The target is a DUF3846 domain-containing protein: MIASPIEILIIRQDGSYQIEKVPSDIKRLSNLVGGHLQAKTTNSATLWFNSHGKREKLPTNYMATYLWWKLDPASESRDTISGPCVITGPANDVLEATDIYPDVLDLHAAMDLAHEEVRP

The starting antibody Fv, numbered sequentially along each chain: VH: QVQLVQSGAEVKKPGSSVKVSCKASGGEGSIKEDSWVRQAPGQGLEYLGEVFVNLGIANYNKKFKGRVTITADKSTSTAYMELSSLRSEDTAVYYCARIDLRKPRPTSWFDYWGQGTMVTVSS VL: DVVMTQSPLSLPVTLGQPASISCRSSQSVQHPWFFRYMNWFQQRPGQSPRRLIYKISNRDSGVPDRFSGSGSGTDFTLKISRVEAEDVGVYYCMQKSFSSYTFGQGTKLEIK

Structure prediction before any mutation:
């Protein structure tokens, strides 16, 4: 079954990112993050990543981690995201990914602009 | 071009609450984050917290845990800071400040400041 | 979390002379992806604060070139090459961490 395309934000460990429209299926999301798909759901977005990322010694994804903490302040300093991260709109009760909110893209853009002068 | 206008001065009794408003004009579509800072008479600046206006997501200085609530109304470009269980040491000028995302240079979260709102807590 | 320590807290200066204000943070330069920048604010008597310097050394729009910022690690400095009467006020350093802002205690600049 082919789901309708959704807009997603992909953030890599080096801070690079892209915005794509992709089918909202679990296999696609799992491939984007390198398997072992896990989700962190907030009121405004869901962050998808590899649950084994730390065990696989994938680099910390600082931009994705900070975006997560910004979206869910209670999570600040409690955990980090390693490896590639996909951001979508809030997942529904059966963990289907939804379109990313434009306001979340704006938040990421503000964070990315503030970061530009510290990149090598 | 952006102006931040805060609500007027307030005199409050200990144990009550105060709610200060901050309305943006002249650039409302670009204004995304509202921060609150206070200054007691003769003292320095102290950060209270912030809200990302369009998402309504707030973050607070842990010193004020449970006493500060910061909210936003996207439709009016207005943010609110409410401080509860007031004490005499909460007497201060309360400022809002906002970020303008239209600027091409790296931005600081304190691009624009309101005029300040004096809150006096006395019996 | 982070403590910002300014010195001096009071700075009387003769007109036309240089002034220097130190700010030391309790934690060193952040990881490249943290938003840890030293900023400087001026508050003239009876006014709201205004930003002078962002990201250690960048002057904000309309700030005279007699103001300069420098520093690295935990130690940062604001310099005024030639103090003018309009420079009277209180100067604050500020570090933005991820979700919070920490100000120094302030340095009151006065004309002798």
């Amino acid at each position: 079954m082919i789901a309708s395309p959704i807009e997603i934000l992909i953030i890599r460990q080096d801070g690079s990112y892209q915005i794509e429209k992709v089918p909202s299926d679990i296999k696609r999301l799992s491939n984007l993050v390198g398997g072992h798909l896990q989700a962190k759901t907030t009121n405004s977005a869901t962050l998808w990543f590899n649950s084994h990322g730390k065990r696989e010694k994938l680099p910390t994804n600082y931009m994705a981690t900070y975006l997560w903490w910004k979206l869910d302040p209670a999570s600040e300093s409690r955990d980090t995201i390693s490896g590639p991260c996909v951001i979508t709109g809030p997942a529904n009760d059966v963990l289907e990914a939804t379109d990313i909110y434009p306001d979340v893209l704006d938040l990421h853009a503000a964070m990315d602009l503030a970061h530009e002068e510290v990149r090598p | 071009q952006v102006q931040l206008v805060q609500s007027g001065a307030e005199v409050k009794k200990p144990g009550s609450s105060v709610k200060v408003s901050c309305k943006a004009s002249g650039g409302e579509g670009s204004i995304k984050e509202d921060s609150w800072v206070r200054q007691a008479p003769g003292q320095g600046l102290e950060y209270l917290g912030e809200v990302f206006v369009n998402l309504g997501i707030a973050n607070y200085n842990k010193k004020f845990k449970g006493r500060v609530t910061i909210t936003a109304d996207k439709s009016t470009s207005t943010a609110y800071m409410e401080l509860s269980s007031l004490r005499s040491e909460d007497t201060a000028v309360y400022y809002c400040a906002r970020i303008d995302l239209r600027k091409p240079r790296p931005t600081s979260w304190f691009d624009y400041w309101g005029q300040g709102t004096m809150v006096t807590v006395s019996s | 979390d982070v403590v910002m320590t300014q010195s001096p807290l009071s700075l009387p200066v003769t007109l036309g002379q240089p002034a220097s204000i130190s700010c030391r943070s309790s934690q060193s330069v952040q990881h490249p992806w943290f938003f840890r920048y030293m900023n400087w604010f001026q508050q003239r008597p009876g006014q709201s604060p205004r930003r002078l310097i962002y990201k250690i050394s960048n002057r904000d729009s309309g700030v005279p070139d007699r103001f300069s910022g420098s520093g690295s690690g935990t130690d940062f400095t604001l310099k005024i090459s030639r103090v003018e009467a309009e420079d009277v006020g209180v100067y604050y350093c500020m570090q933005k961490s991820f979700s919070s802002y920490t100000f120094g205690q302030g340095t009151k600049l006065e004309i002798k």

All structures and binding outcomes here are computed estimates, and none has been measured.

## Design 1: heavy-chain P106Y/light-chain N58L

After heavy-chain P106Y/light-chain N58L, predicted affinity is level with the starting Fv, our initial reference. The proline and asparagine only graze target Leu113 and Glu117, respectively. The pose shifts and neither replacement finds a lasting partner, but there seems little to lose. The reference stays, as it does whenever a design fails to improve on it.

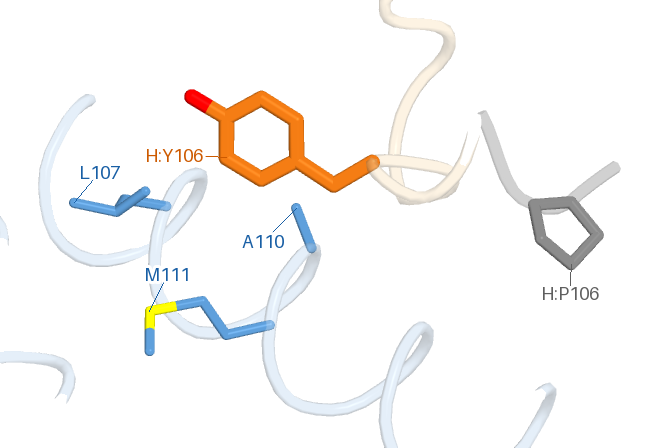
Heavy-chain P106Y, with the old binder overlaid on the new pose, shows the old side chain in gray, the new in orange, and target Leu107, Ala110 and Met111 in blue. These views use one predicted model apiece and draw its polar contacts as dashes; only those that persist from model to model count as bonds in the text.

## Design 2: light-chain F98V

The light-chain F98V variant is judged about equal to the reference in modelled binding. Phe98 lies against target Tyr66, Trp69, Lys70 and Glu76, and valine keeps all but Glu76, while heavy-chain Leu55 loses target Val104. A smaller hydrophobic side chain can apparently serve this patch.

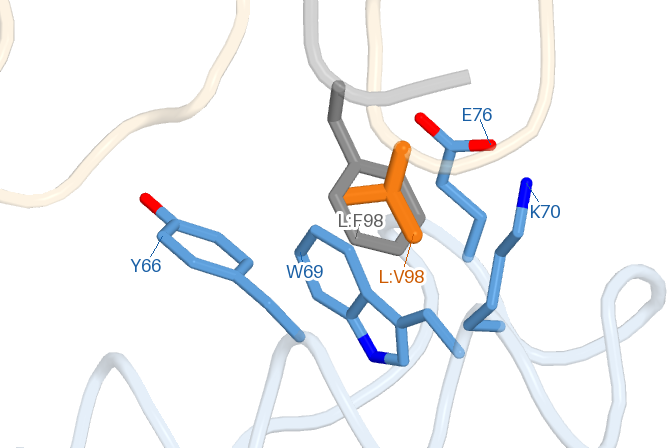
Light-chain F98V is shown with target Tyr66, Trp69, Lys70 and Glu76.

## Design 3: heavy-chain E33D/light-chain W33S

With heavy-chain E33D/light-chain W33S, engagement is expected to be preserved. The shorter aspartate gives up a salt bridge to target Lys70, and serine loses the tryptophan's contacts with target Asp14, Tyr62, His115 and Arg119. The binder shifts and heavy-chain Phe52 gains target Asp106, which hardly explains why such losses are tolerated.

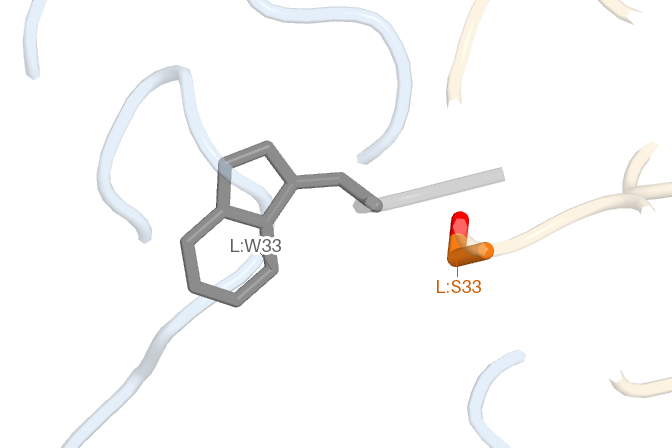
Light-chain W33S appears with the old binder overlaid on the new pose and no target residue near enough to draw.

## Design 4: light-chain F98N

After light-chain F98N, predicted affinity falls. No reliable bound arrangement emerges, so there are no new contacts to read. Since valine is tolerated, polarity is the likelier problem than size: an amide probably suits the rings of target Tyr66 and Trp69 poorly.

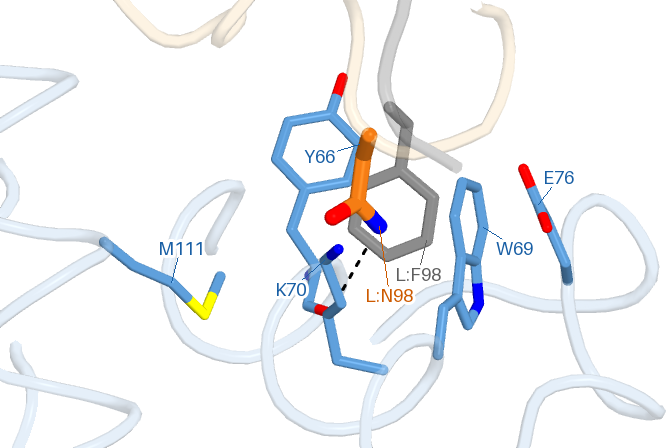
Light-chain F98N is shown with target Tyr66, Trp69, Lys70, Glu76 and Met111.

## Design 5: heavy-chain I57F/light-chain S99G

The heavy-chain I57F/light-chain S99G variant is predicted to bind far worse. In the reference, the isoleucine rests on target Leu71 and Pro73, and the serine hydrogen-bonds to target Glu76. The variant cannot be placed with confidence. Crowding by the ring, loss of the hydroxyl, or both could be responsible.

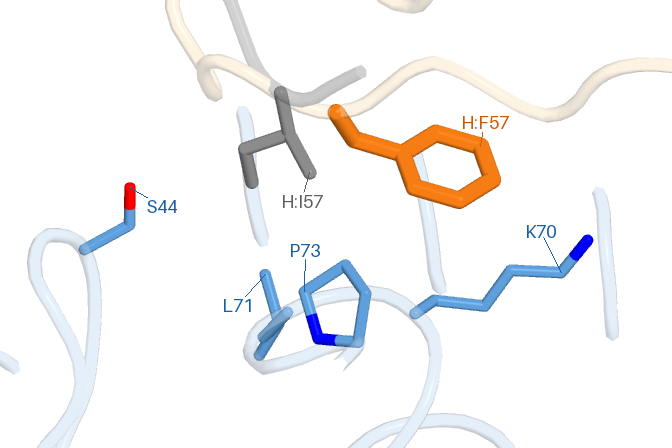
Heavy-chain I57F is shown with target Ser44, Lys70, Leu71 and Pro73.

## Design 6: heavy-chain P106G

If the binder takes on heavy-chain P106G, modelled engagement holds steady. Glycine drops the proline's glancing contact with target Leu113, again suggesting that this position contributes little in the starting Fv.

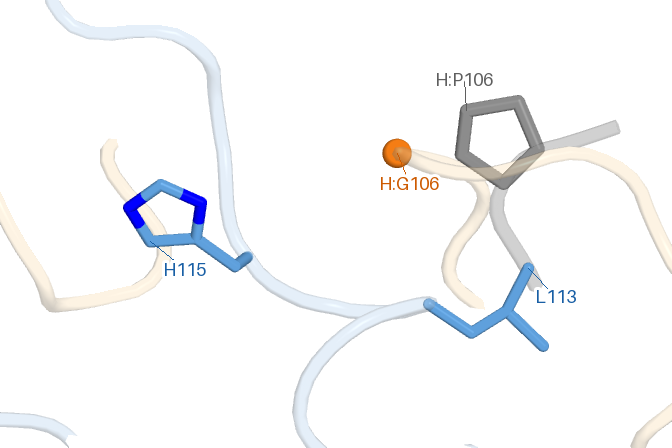
Heavy-chain P106G appears with target Leu113 and His115, the old binder overlaid on the new pose.

## Design 7: heavy-chain L101Y

After heavy-chain L101Y, the binder shows a large predicted gain in affinity. Leucine reaches only target Ala110, whereas tyrosine spans Ala110 and Leu113, a helical turn apart. The pose adjusts around target Asp106: heavy-chain Ile31 settles against it, and heavy-chain Lys103 replaces Lys32 as its salt-bridge partner. Heavy-chain Leu55 loses target Val104, but broader coverage of the helix plausibly outweighs that. This design becomes the reference.

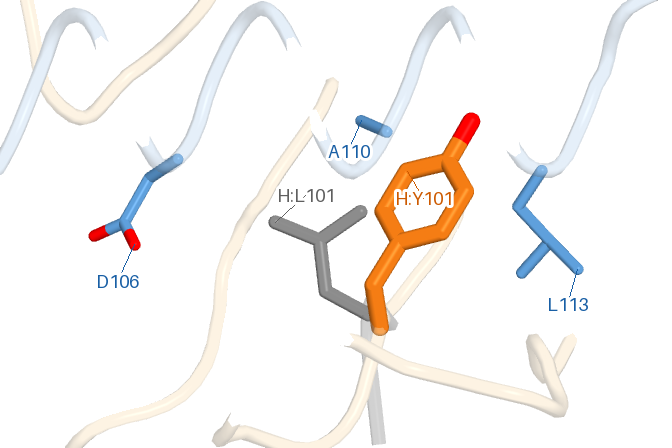
Heavy-chain L101Y is shown with target Asp106, Ala110 and Leu113.

## Design 8: light-chain F98L

Against the new reference, light-chain F98L is judged worse in computed binding. Leucine keeps target Tyr66 and Trp69 but loses Glu76 and Lys70, the latter of which valine retains. Target Leu113 also loses heavy-chain Trp109 and a backbone hydrogen bond from light-chain Lys55, while light-chain Phe35 leaves target Met111. Shape may matter alongside hydrophobicity, although the valine result comes from the earlier reference.

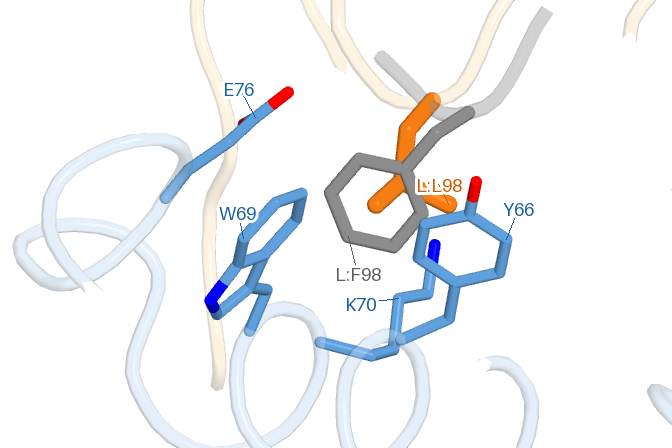
Light-chain F98L is shown with target Tyr66, Trp69, Lys70 and Glu76.

## Design 9: heavy-chain Y101Q

With heavy-chain Y101Q, engagement is expected to be severely impaired, and the binder's placement becomes uncertain. A flexible, polar glutamine presumably cannot replace the broad ring lying across target Ala110 and Leu113.

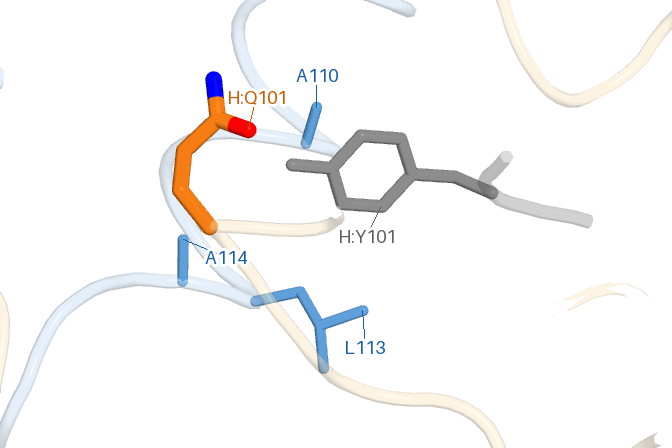
Heavy-chain Y101Q, overlaid on the earlier design's pose, appears with target Ala110, Leu113 and Ala114.

## Design 10: heavy-chain I31L/light-chain F98L

After heavy-chain I31L/light-chain F98L, predicted affinity drops. Heavy-chain Leu31 keeps target Asp106 and adds Leu107, while light-chain Leu98 again loses target Lys70 and Glu76. Light-chain Lys55 gains a salt bridge to target Glu117, and heavy-chain Trp109 leaves target Ala114. The outcome resembles F98L alone, leaving the part played by I31L unclear.

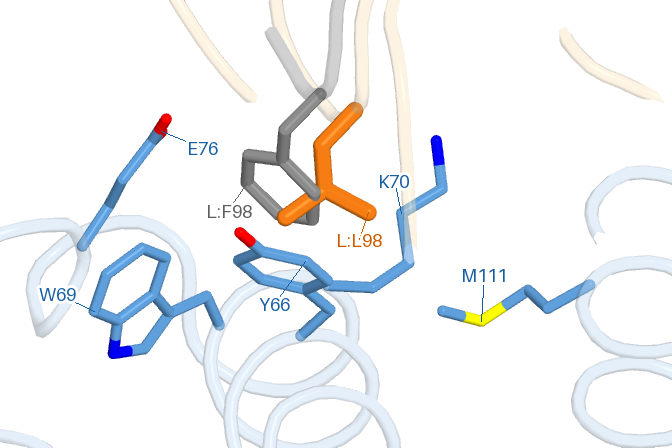
Light-chain F98L is shown with target Tyr66, Trp69, Lys70, Glu76 and Met111.

## Design 11: heavy-chain I31L

Heavy-chain I31L alone is predicted to bind far worse. In a shifted pose, the side chain trades target Asp106 for Asp103 and Leu107, and heavy-chain Arg102 replaces Lys103 in the Asp106 salt bridge. Heavy-chain Asn54 loses target Asp103 and light-chain Phe35 loses target Met111, though light-chain Trp33 gains target His115. Isoleucine's branching may help seat the binder, but the contacts do not explain why adding F98L softens the loss.

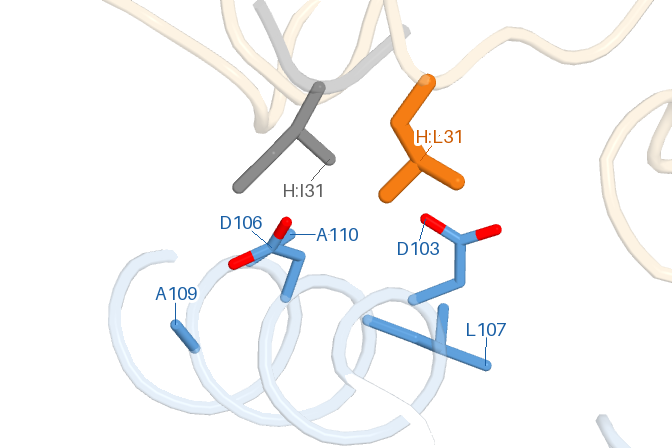
Heavy-chain I31L is shown with target Asp103, Asp106, Leu107, Ala109 and Ala110.

## Design 12: heavy-chain F52V

If the binder takes on heavy-chain F52V, modelled engagement weakens. Phenylalanine covers target Leu107, whereas valine, probably too short, merely brushes target Lys70. As the binder moves, heavy-chain Ser30 gains target Asp106 and light-chain Trp33 gains target His115, but heavy-chain Asn54 leaves target Asp103 and light-chain Lys55 loses its bond to the target's Leu113 backbone.

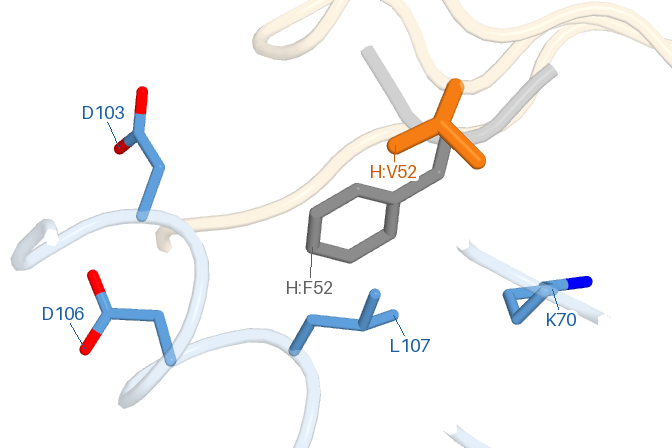
Heavy-chain F52V is shown with target Lys70, Asp103, Asp106 and Leu107.

## Design 13: heavy-chain N54Q/light-chain F34V

After heavy-chain N54Q/light-chain F34V, predicted affinity rises. The asparagine simply rests against target Asp103, while the longer glutamine hydrogen-bonds to both Asp103 and Asp106. Heavy-chain Arg105 also gains a hydrogen bond to the backbone of target Leu105. Valine keeps only a faint touch on target Tyr66, where phenylalanine covers Tyr62 and Tyr66. The new hydrogen bonds could explain the gain, but neither mutation is tested alone. Both join L101Y in the reference.

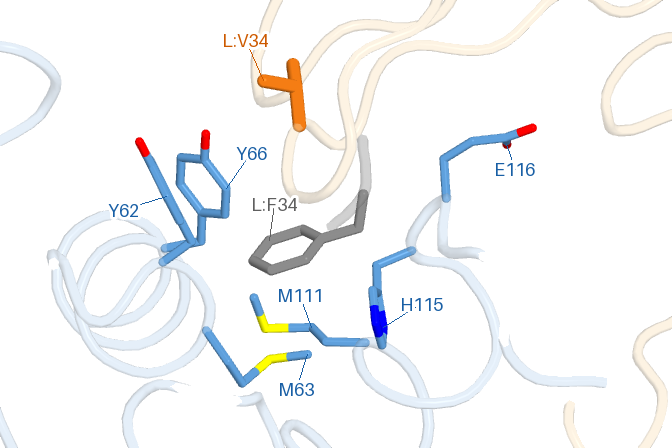
Light-chain F34V is shown with target Tyr62, Met63, Tyr66, Met111, His115 and Glu116.

## Design 14: heavy-chain F52W/Y101M

The heavy-chain F52W/Y101M variant is judged far worse in computed binding. Tryptophan keeps target Leu107 and exchanges Asp106 for Ala110, while methionine abandons target Ala110 and Leu113 for Asp106. Heavy-chain Lys32 gains salt bridges to target Asp103 and Asp106, but the same chain loses Ile31's contact with Asp106, Glu33's bridge to target Lys70 and Gln54's hydrogen bond to Asp103. Losing the tyrosine is a plausible cause, though the bulkier tryptophan may contribute.

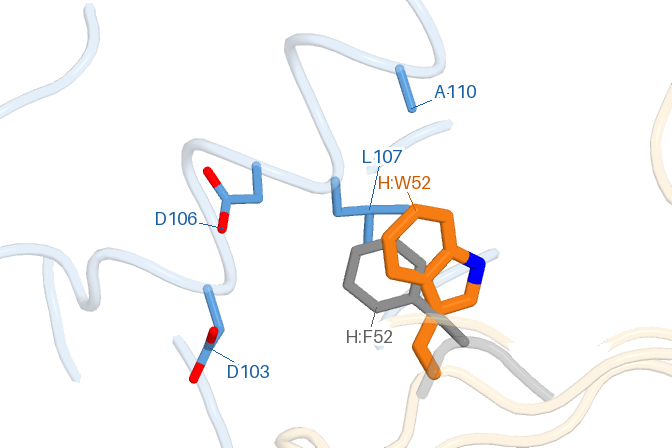
Heavy-chain F52W is shown with target Asp103, Asp106, Leu107 and Ala110.

## Design 15: heavy-chain L55S/light-chain Y37L

With heavy-chain L55S/light-chain Y37L, engagement is expected to fall sharply, and no dependable pose results. In the reference, Leu55 lies against target Asp103 and Val104, while Tyr37 only skims target Ala114. Lost hydrophobic contact at heavy-chain position 55 is a reasonable suspect, but the mutations cannot be separated.

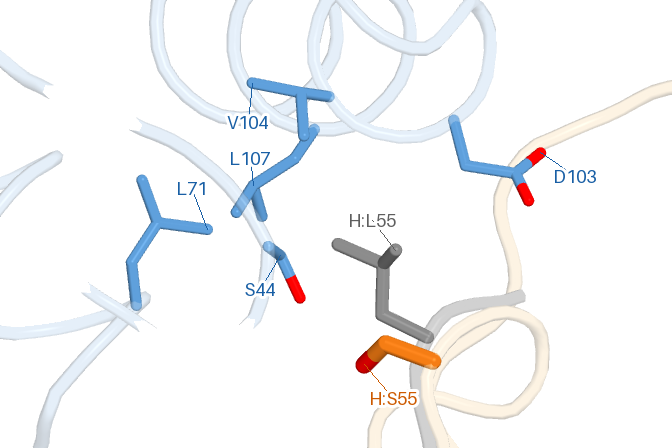
Heavy-chain L55S, overlaid on the earlier design's pose, appears with target Ser44, Leu71, Asp103, Val104 and Leu107.

## What the predictions favor

The best design carries heavy-chain N54Q/L101Y and light-chain F34V, and is predicted to bind far better than the start: VH: QVQLVQSGAEVKKPGSSVKVSCKASGGEGSIKEDSWVRQAPGQGLEYLGEVFVQLGIANYNKKFKGRVTITADKSTSTAYMELSSLRSEDTAVYYCARIDYRKPRPTSWFDYWGQGTMVTVSS VL: DVVMTQSPLSLPVTLGQPASISCRSSQSVQHPWVFRYMNWFQQRPGQSPRRLIYKISNRDSGVPDRFSGSGSGTDFTLKISRVEAEDVGVYYCMQKSFSSYTFGQGTKLEIK

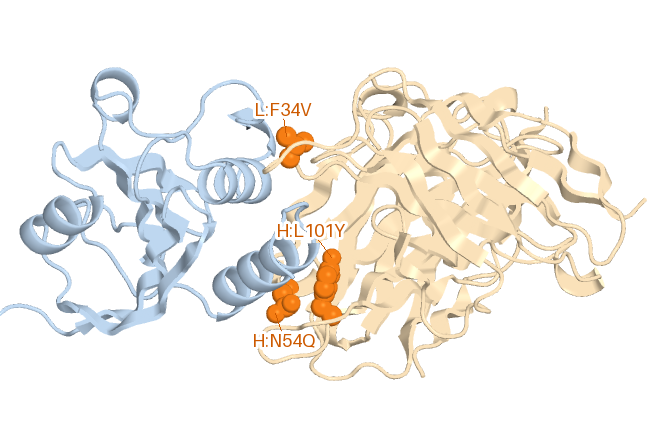
The whole final complex shows the target in pale blue, the binder in pale orange and the mutated side chains as orange spheres.

The predictions favor a heavy chain that covers the target helix from Asp103 to Ala114. The clearest preference is tyrosine at heavy-chain 101, across target Ala110 and Leu113, supported by isoleucine at 31 and phenylalanine at 52. Target Asp103 and Asp106 appear to suit hydrogen-bond donors and positive charge, supplied by heavy-chain Gln54 and Lys103.

On the target's neighbouring Tyr66, Trp69 and Lys70 patch, light-chain 98 does best with a hydrophobic side chain that also reaches the lysine: phenylalanine, or valine in the starting background. Heavy-chain Leu55 and Ile57 and light-chain Ser99 look worth keeping, though the evidence comes only from paired mutations. Heavy-chain 106 and position 33 of each chain tolerate the changes tried in the starting Fv.

The predictions argue against polar amides at heavy-chain 101 or light-chain 98, against shrinking heavy-chain 52, and against treating leucine as a harmless substitute at heavy-chain 31 or light-chain 98.